# Fitting a nanobody to steroid delta-isomerase

This site on steroid delta-isomerase from Mycobacteriales poses a mixed chemical problem: nonpolar side chains lie beside acidic groups and exposed backbone. A binder has to cover the greasy surface without stranding polar groups away from water.

The structures and binding effects here are model predictions, and experiments might show something different.

Target sequence: MPSAEEIKKIVESYVDLVANGTPEQVADLYAADATVEDPIGADIRNTRESLIEFYGVIAAMDKVTSELHWSKIAGDTAVFEFTLITEAGGSAFKITPVDIMVFDNDGKIKTMRAVWSAEDLQTL

Starting nanobody: QVQLQESGGGLVQPGGSLRLSCAASGFTDDPNVMSWVRQAPGEGREWVSYINYTGTRKYYARSVKGRFTIARDNVKNTLYLLMDSLKSDDTAVYYCARTLILDFFLGGSTHWGQGTQVTVSS

Structure prediction before any mutation:
């Protein structure tokens, strides 16, 4: 099991890579059998292809910025909040989800659940 | 009625080139991401490349980077994939996909074309 400090660095990498990396780099943070529910209530993504699809749409926006606000680490679990701002076609969209990640013994994300809803989407 | 129609597939020898096109019709001119996705027989879908609305950001799968070029023409509503240095592993049905940015956040669906077959064989 990675240490709390190692998990914190992985969380920081995730937040950075969502905005500044490739969808393959983000998918590489996940275990092969990982599940992603983003937002809560959406269909579960459980294949590398579906993760690359999801993060690829974000990565291909005109501008993407992210900012980690806080994280809490206990055992194999991280909970953190970050803001994602995306720009596309002269519009800007902002969400500030709270993500819950459970890690495996190799430091890969095994489950990810993002807590946000349509009411949290801000058009700037 | 919205439609994505791919063309330009075919049989080509290893090392050859093809240009795929995808004509989009019936869509509103709202911000969107377009992509090429391929599926080889008996395999899952692979996201090959993405392009943003303005054409200024492009991403390629590791398997095709340096060999494939994505481009779009918003006047003609057409997406392109220029494929160079083709390998047998590039054999697949290639699909055009279009995702409205707002639909992405609000749970809407990606639109898919019918696919065009690319076969790389000696």
């Amino acid at each position: 099991m990675p240490s709390a400090e190692e998990i914190k660095k992985i969380v920081e990498s995730y937040v950075d890579l969502v905005a500044n990396g490739t969808p393959e780099q983000v998918a590489d943070l996940y275990a092969a059998d990982a599940t992603v529910e983003d937002p809560i209530g959406a269909d579960i993504r459980n294949t590398r292809e579906s993760l690359i699809e999801f993060y690829g749409v974000i990565a291909a926006m005109d501008k993407v910025t992210s900012e980690l606000h806080w994280s809490k680490i206990a055992g194999d679990t991280a909970v953190f909040e970050f803001t994602l701002i995306t720009e596309a076609g002269g519009s800007a969209f902002k969400i500030t989800p709270v993500d819950i990640m459970v890690f495996d013994n190799d430091g890969k994300i095994k489950t990810m659940r993002a807590v946000w809803s349509a009411e949290d989407l801000q058009t700037l | 009625q919205v439609q994505l129609q791919e063309s330009g597939g075919g049989l080509v020898q290893p090392g050859g080139s093809l240009r795929l096109s995808c004509a989009a019709s019936g869509f509103t001119d709202d911000p969107n991401v377009m992509s090429w996705v391929r599926q080889a027989p008996g395999e899952g879908r692979e996201w090959v490349s993405y392009i943003n609305y303005t054409g200024t950001r492009k991403y390629y799968a590791r398997s095709v980077k340096g060999r494939f070029t994505i481009a779009r023409d918003n006047v003609k509503n057409t997406l392109y994939l220029l494929m160079d240095s083709l390998k047998s592993d590039d054999t697949a049905v290639y699909y055009c996909a279009r995702t409205l940015i707002l639909d992405f956040f609000l749970g809407g669906s990606t639109h898919w074309g019918q696919g065009t077959q690319v076969t790389v064989s000696s």

Residues are numbered sequentially along each chain, rather than by an antibody scheme. Each design is compared with the parent, the best variant so far, and every substitution is in the nanobody.

## Design 1: L106V

L106, in the CDR3 loop, rests against target A118 and L121. What does a shorter valine do?

Prediction: Binding is essentially unchanged, and the parent stays. V106 only grazes target A118, suggesting that leucine's packing contributes little.

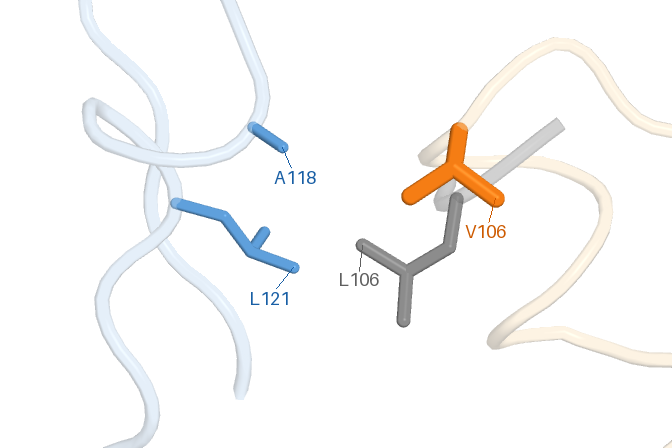
L106V beside target A118 and L121, with the old side chain gray, the new one orange and target residues blue. Only one of the repeated predictions is pictured each time, with dashes for its possible hydrogen bonds; some don't hold up in repeat predictions, and the text doesn't count them.

## Design 2: P31V and F104G

P31 in CDR1 touches target A88 and G89, while F104 in CDR3 nestles among target F54, V57, I58 and M61. What happens when they become valine and glycine?

Prediction: The pair is expected to weaken binding greatly and is dropped. No reliable bound arrangement emerges. Removing an aromatic ring from a nonpolar patch is a plausible cause, but the two substitutions cannot be judged separately.

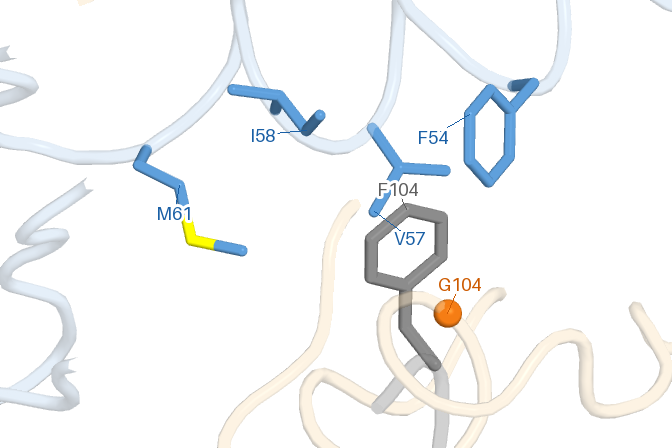
F104G with target F54, V57, I58 and M61.

## Design 3: L106K

How does a charged lysine fare in place of L106, which contacts target A118 and L121?

Prediction: Binding holds about level, and leucine remains. K106 finds no lasting partner on the target, so this position appears to carry little of the interface.

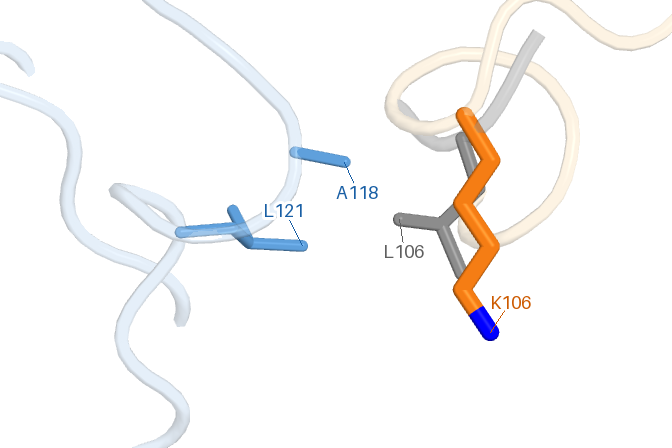
L106K with target A118 and L121.

## Design 4: T110N

T110 in CDR3 just brushes target E53. Does asparagine change anything?

Prediction: No real shift in binding is expected, so the parent is kept. N110, another small polar residue, makes similarly marginal contact with target E53.

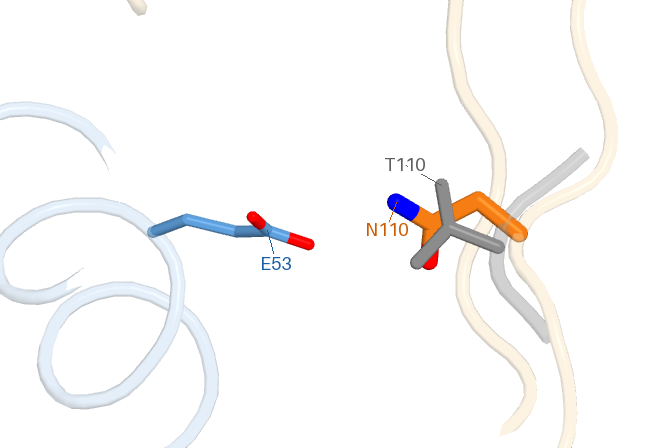
T110N with target E53.

## Design 5: F105I

F105 in CDR3 lies against target M61, T86, F93, W116 and L121. What follows from exchanging its ring for isoleucine?

Prediction: Binding stays much the same, and the parent stands. I105 touches only target F93 and L121, and binder L106 loses target L121. The remaining nonpolar contact may be sufficient.

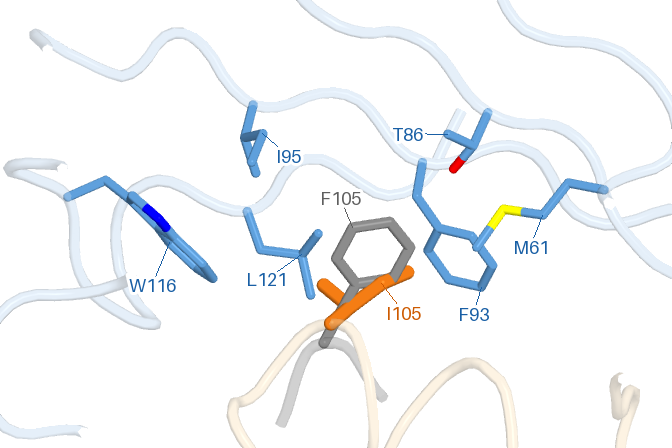
F105I with target M61, T86, F93, W116 and L121.

## Design 6: I101V and F105Y

I101 in CDR3 meets target M61, A88 and F93, and F105 occupies the adjoining patch around target T86. What do valine at 101 and tyrosine at 105 do together?

Prediction: They are predicted to strengthen binding, and this design becomes the parent. V101 keeps the same partners. Y105 hydrogen-bonds to target T86 and sits against F93, I95 and L121. Pairing a hydroxyl with threonine in a greasy patch may help, although neither substitution is tested alone.

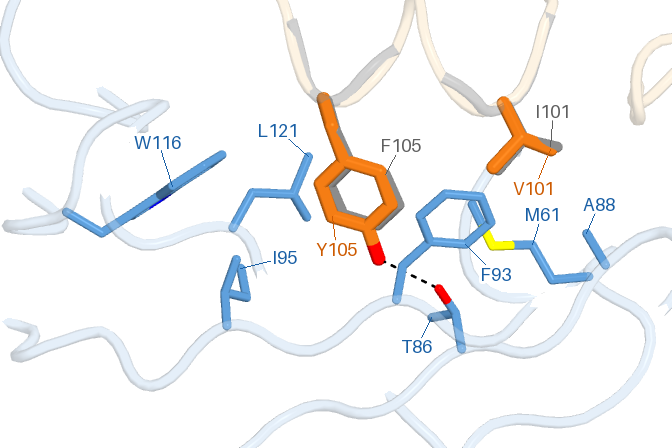
I101V and F105Y with target M61, T86, A88, F93, I95 and L121.

## Design 7: R57F

R57 in CDR2 hydrogen-bonds to the backbone of target A59 and M61 and leans on D62. How does phenylalanine compare?

Prediction: Modelled binding weakens sharply, so arginine stays. F57 lies against target A59 and A60, but its ring cannot donate those hydrogen bonds, which probably matters. Binder Y50 and R62 also lose hydrogen bonds to target I52 and E24, respectively.

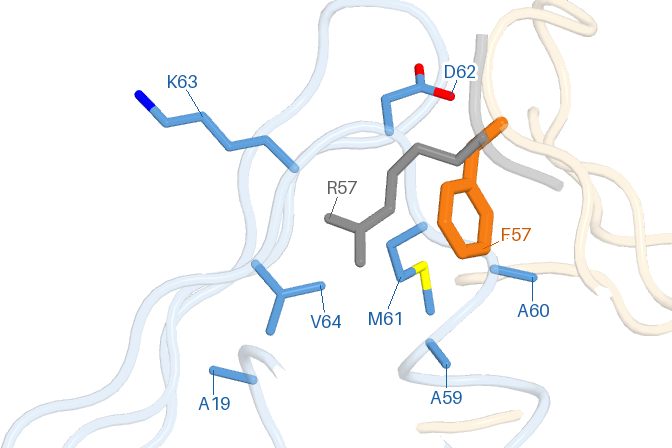
R57F with target A59, A60, M61 and D62.

## Design 8: V33F

V33 in CDR1 contacts target V57 and A60. What is the effect of a larger phenylalanine?

Prediction: It is expected to weaken binding severely and is discarded. F33 touches the same residues, while binder N52 loses target M61 and binder R62 loses some contact with target E24. The extra bulk may push the surfaces out of register.

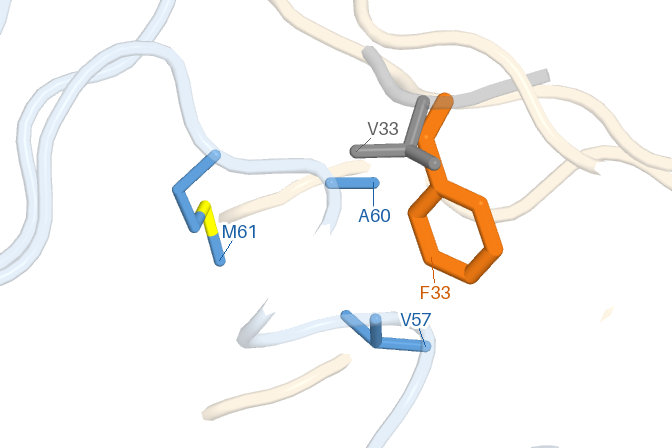
V33F with target V57, A60 and M61.

## Design 9: R57Y

What if tyrosine, a ring with a hydroxyl, replaces R57 where it bonds to the backbone of target A59 and M61?

Prediction: Binding is computed to weaken, and the parent is retained. Y57 rests on target A59 and A60 without either backbone bond. Binder T54 gains a hydrogen bond to target D62, apparently too little to compensate.

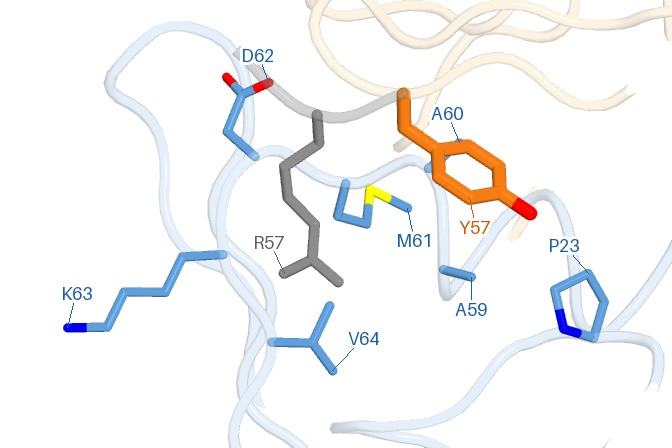
R57Y with target A59, A60, M61 and D62.

## Design 10: T110W

T110 scarcely reaches target E53. How does a bulky tryptophan behave here?

Prediction: This substitution is predicted to strengthen binding and is carried forward. W110 hydrogen-bonds to target E53 and covers both E53 and V57. The indole seems to span a gap that threonine and asparagine leave open. In the binder framework, R45 gains a salt bridge and W47 a hydrogen bond to target E49, though binder V33 and N52 lose some packing.

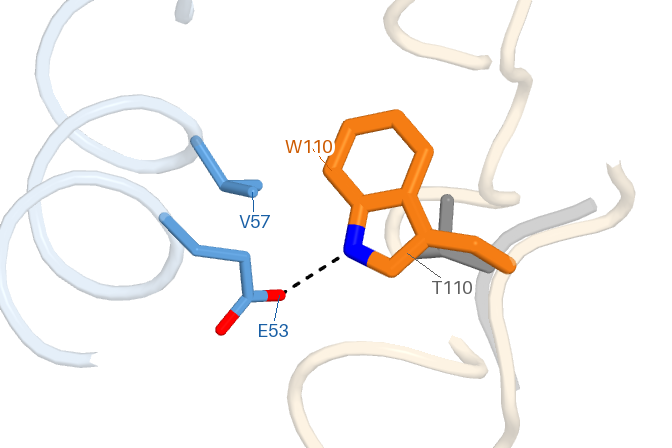
T110W with target E53 and V57.

## Design 11: Y53H

In this parent, Y53 in CDR2 makes only glancing contact with target D62. Does histidine make a difference?

Prediction: Modelled binding strengthens, giving a new parent. H53 is just as loosely engaged with target D62, so the contacts do not explain the gain.

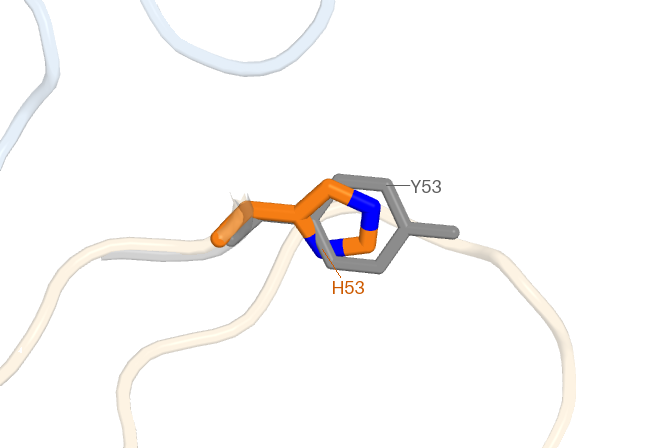
Y53H, with no target residue near enough to be drawn.

## Design 12: N52S

N52 in CDR2 hydrogen-bonds to target D62. What comes of shortening it to serine?

Prediction: Serine is expected to strengthen binding and joins the parent. S52 keeps the bond and settles against target M61 and D62, while the backbone of binder T54 gains a bond to that aspartate. Packing also shifts around target A88, G89 and F93. A smaller side chain probably lets the loop sit closer.

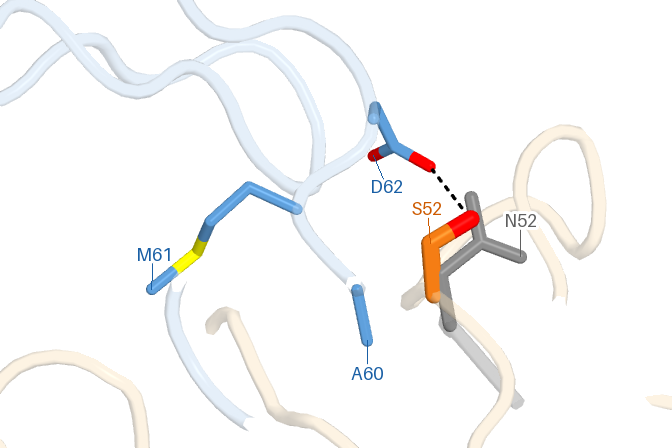
N52S with target A60, M61 and D62.

## Design 13: Y105W

Y105 now bonds to target T86 and touches F93, I95, W116 and L121. How does tryptophan compare?

Prediction: Binding is about equal, and tyrosine stays. W105 extends to target I58 and L84 but gives up the T86 hydrogen bond. The two effects may offset each other.

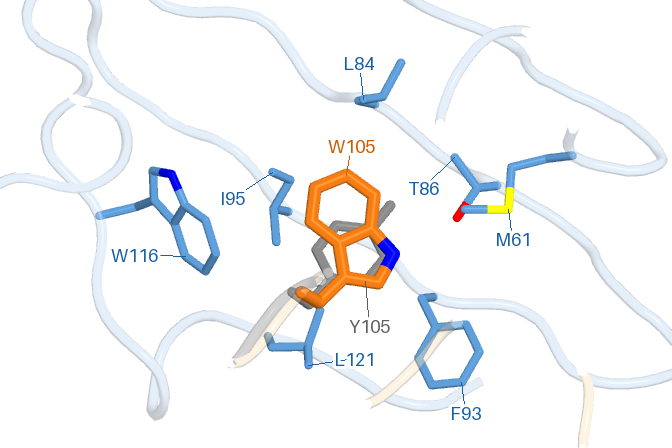
Y105W with target L84, T86, F93, I95, W116 and L121.

## Design 14: T56S

T56 in CDR2 hydrogen-bonds to target D62. What happens with serine, which lacks its methyl group?

Prediction: Binding remains comparable, and the parent is unchanged. S56 preserves the bond, so the methyl appears dispensable.

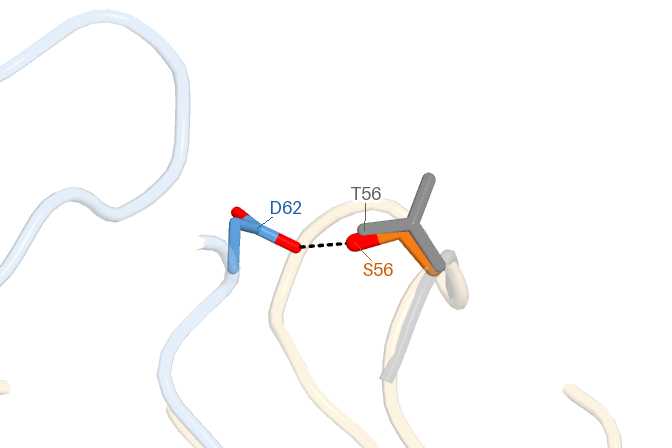
T56S with target D62.

## Design 15: Y50H

Y50 in CDR2 hydrogen-bonds to the backbone of target I52 and E53 and lies across G56, V57 and A60. What does histidine do on this helix?

Prediction: It is computed to weaken binding and is not kept. H50 still touches target G56 and A60 but loses V57 and both backbone bonds, probably because it lacks tyrosine's reach.

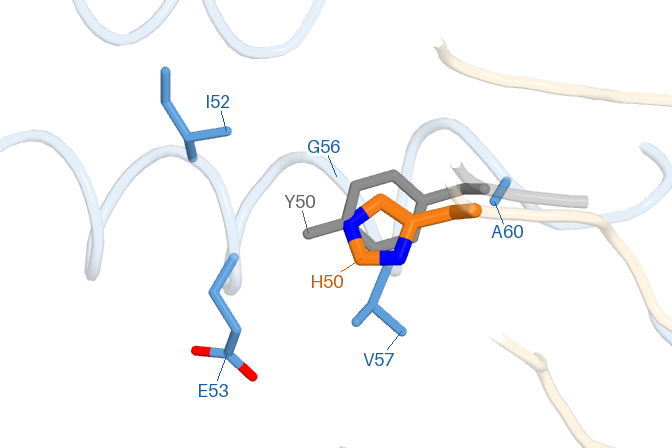
Y50H with target I52, E53, G56, V57 and A60.

## Design 16: R57K

R57 bonds to the backbone of target A59 and M61 and rests against M61 and D62. How does lysine fare?

Prediction: Little change in binding is expected, and arginine remains. K57 keeps only the bond to target A59. A flexible, positive donor that reaches this backbone seems sufficient, something neither aromatic replacement provides.

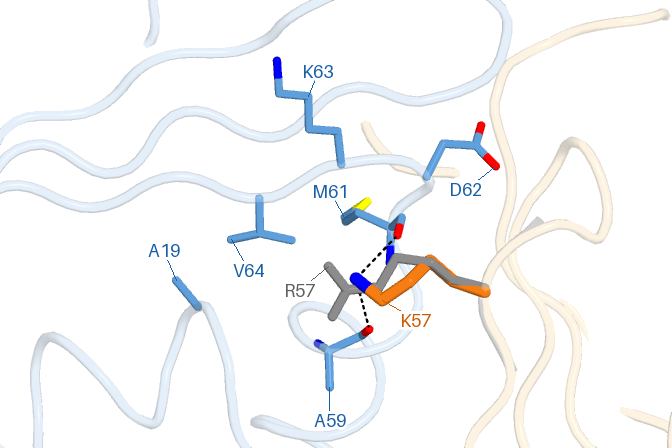
R57K with target A59, M61 and D62.

## Design 17: S52L

S52 sits against target M61 and hydrogen-bonds to D62. What results from placing leucine here?

Prediction: The substitution is predicted to weaken binding greatly, so serine stays. L52 touches target M61, D62 and A88, but the hydrogen bond is gone, and binder P31 loses target A88 and F93. Nonpolar bulk likely crowds the loop and shields the carboxylate without bonding to it.

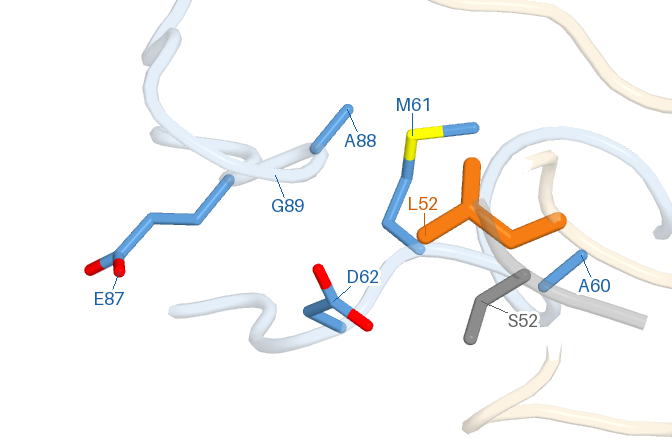
S52L with target M61, D62 and A88.

## Design 18: Y59N

Y59 in CDR2 lies along target T22, P23 and E24, hydrogen-bonding to E24. What changes with asparagine?

Prediction: Binding comes out roughly even, and the parent is kept. N59 touches target P23 and A59 and bonds to the A59 backbone, perhaps trading one useful contact for another.

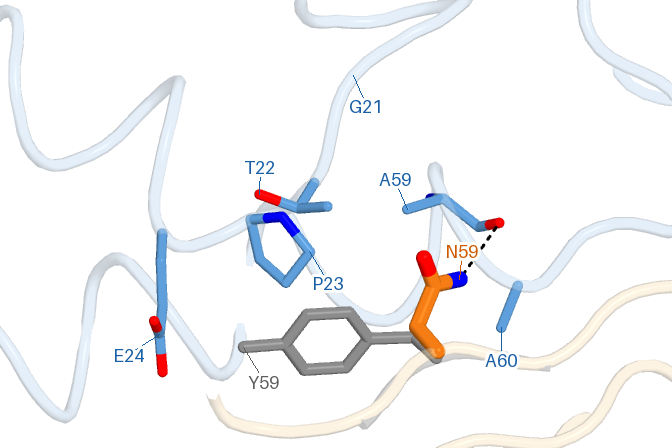
Y59N with target T22, P23, E24 and A59.

## What the predictions favor

Design 12 is the best overall. It carries N52S, Y53H, I101V, F105Y and T110W, which together are predicted to strengthen binding greatly over the start.

Final sequence: QVQLQESGGGLVQPGGSLRLSCAASGFTDDPNVMSWVRQAPGEGREWVSYISHTGTRKYYARSVKGRFTIARDNVKNTLYLLMDSLKSDDTAVYYCARTLVLDFYLGGSWHWGQGTQVTVSS

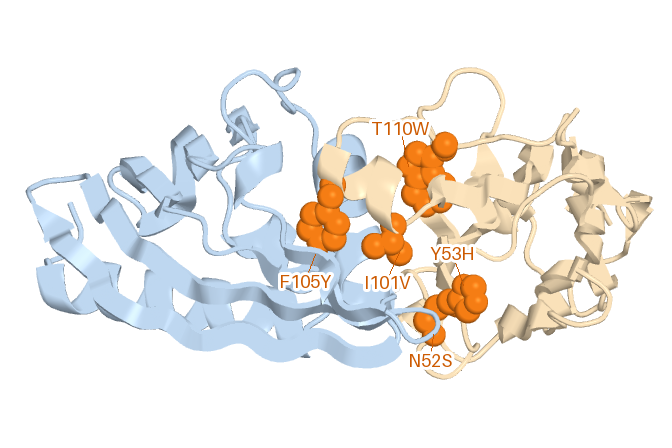
The final complex, with the target pale blue, the binder pale orange and side chains that differ from the start as orange spheres.

In CDR2, the predictions favor hydrogen-bond donors of suitable length. Tyrosine at binder position 50 and arginine or lysine at 57 reach the target backbone, while a small serine at 52 joins binder T54 and T56 around target D62. Histidine is preferred to tyrosine at 53, for unclear reasons.

In CDR3, they favor tryptophan at 110, against target E53 and V57, and the pairing of valine at 101 with tyrosine at 105 around target F93. Binder F104 covers a nonpolar helix face and looks worth keeping, although its removal is never tested alone. Binder positions 56, 59, 105 and 106 tolerate the single substitutions tried.

The predictions disfavor aromatic rings at binder position 57, a shorter ring at 50, and bulky nonpolar side chains at 33 or 52.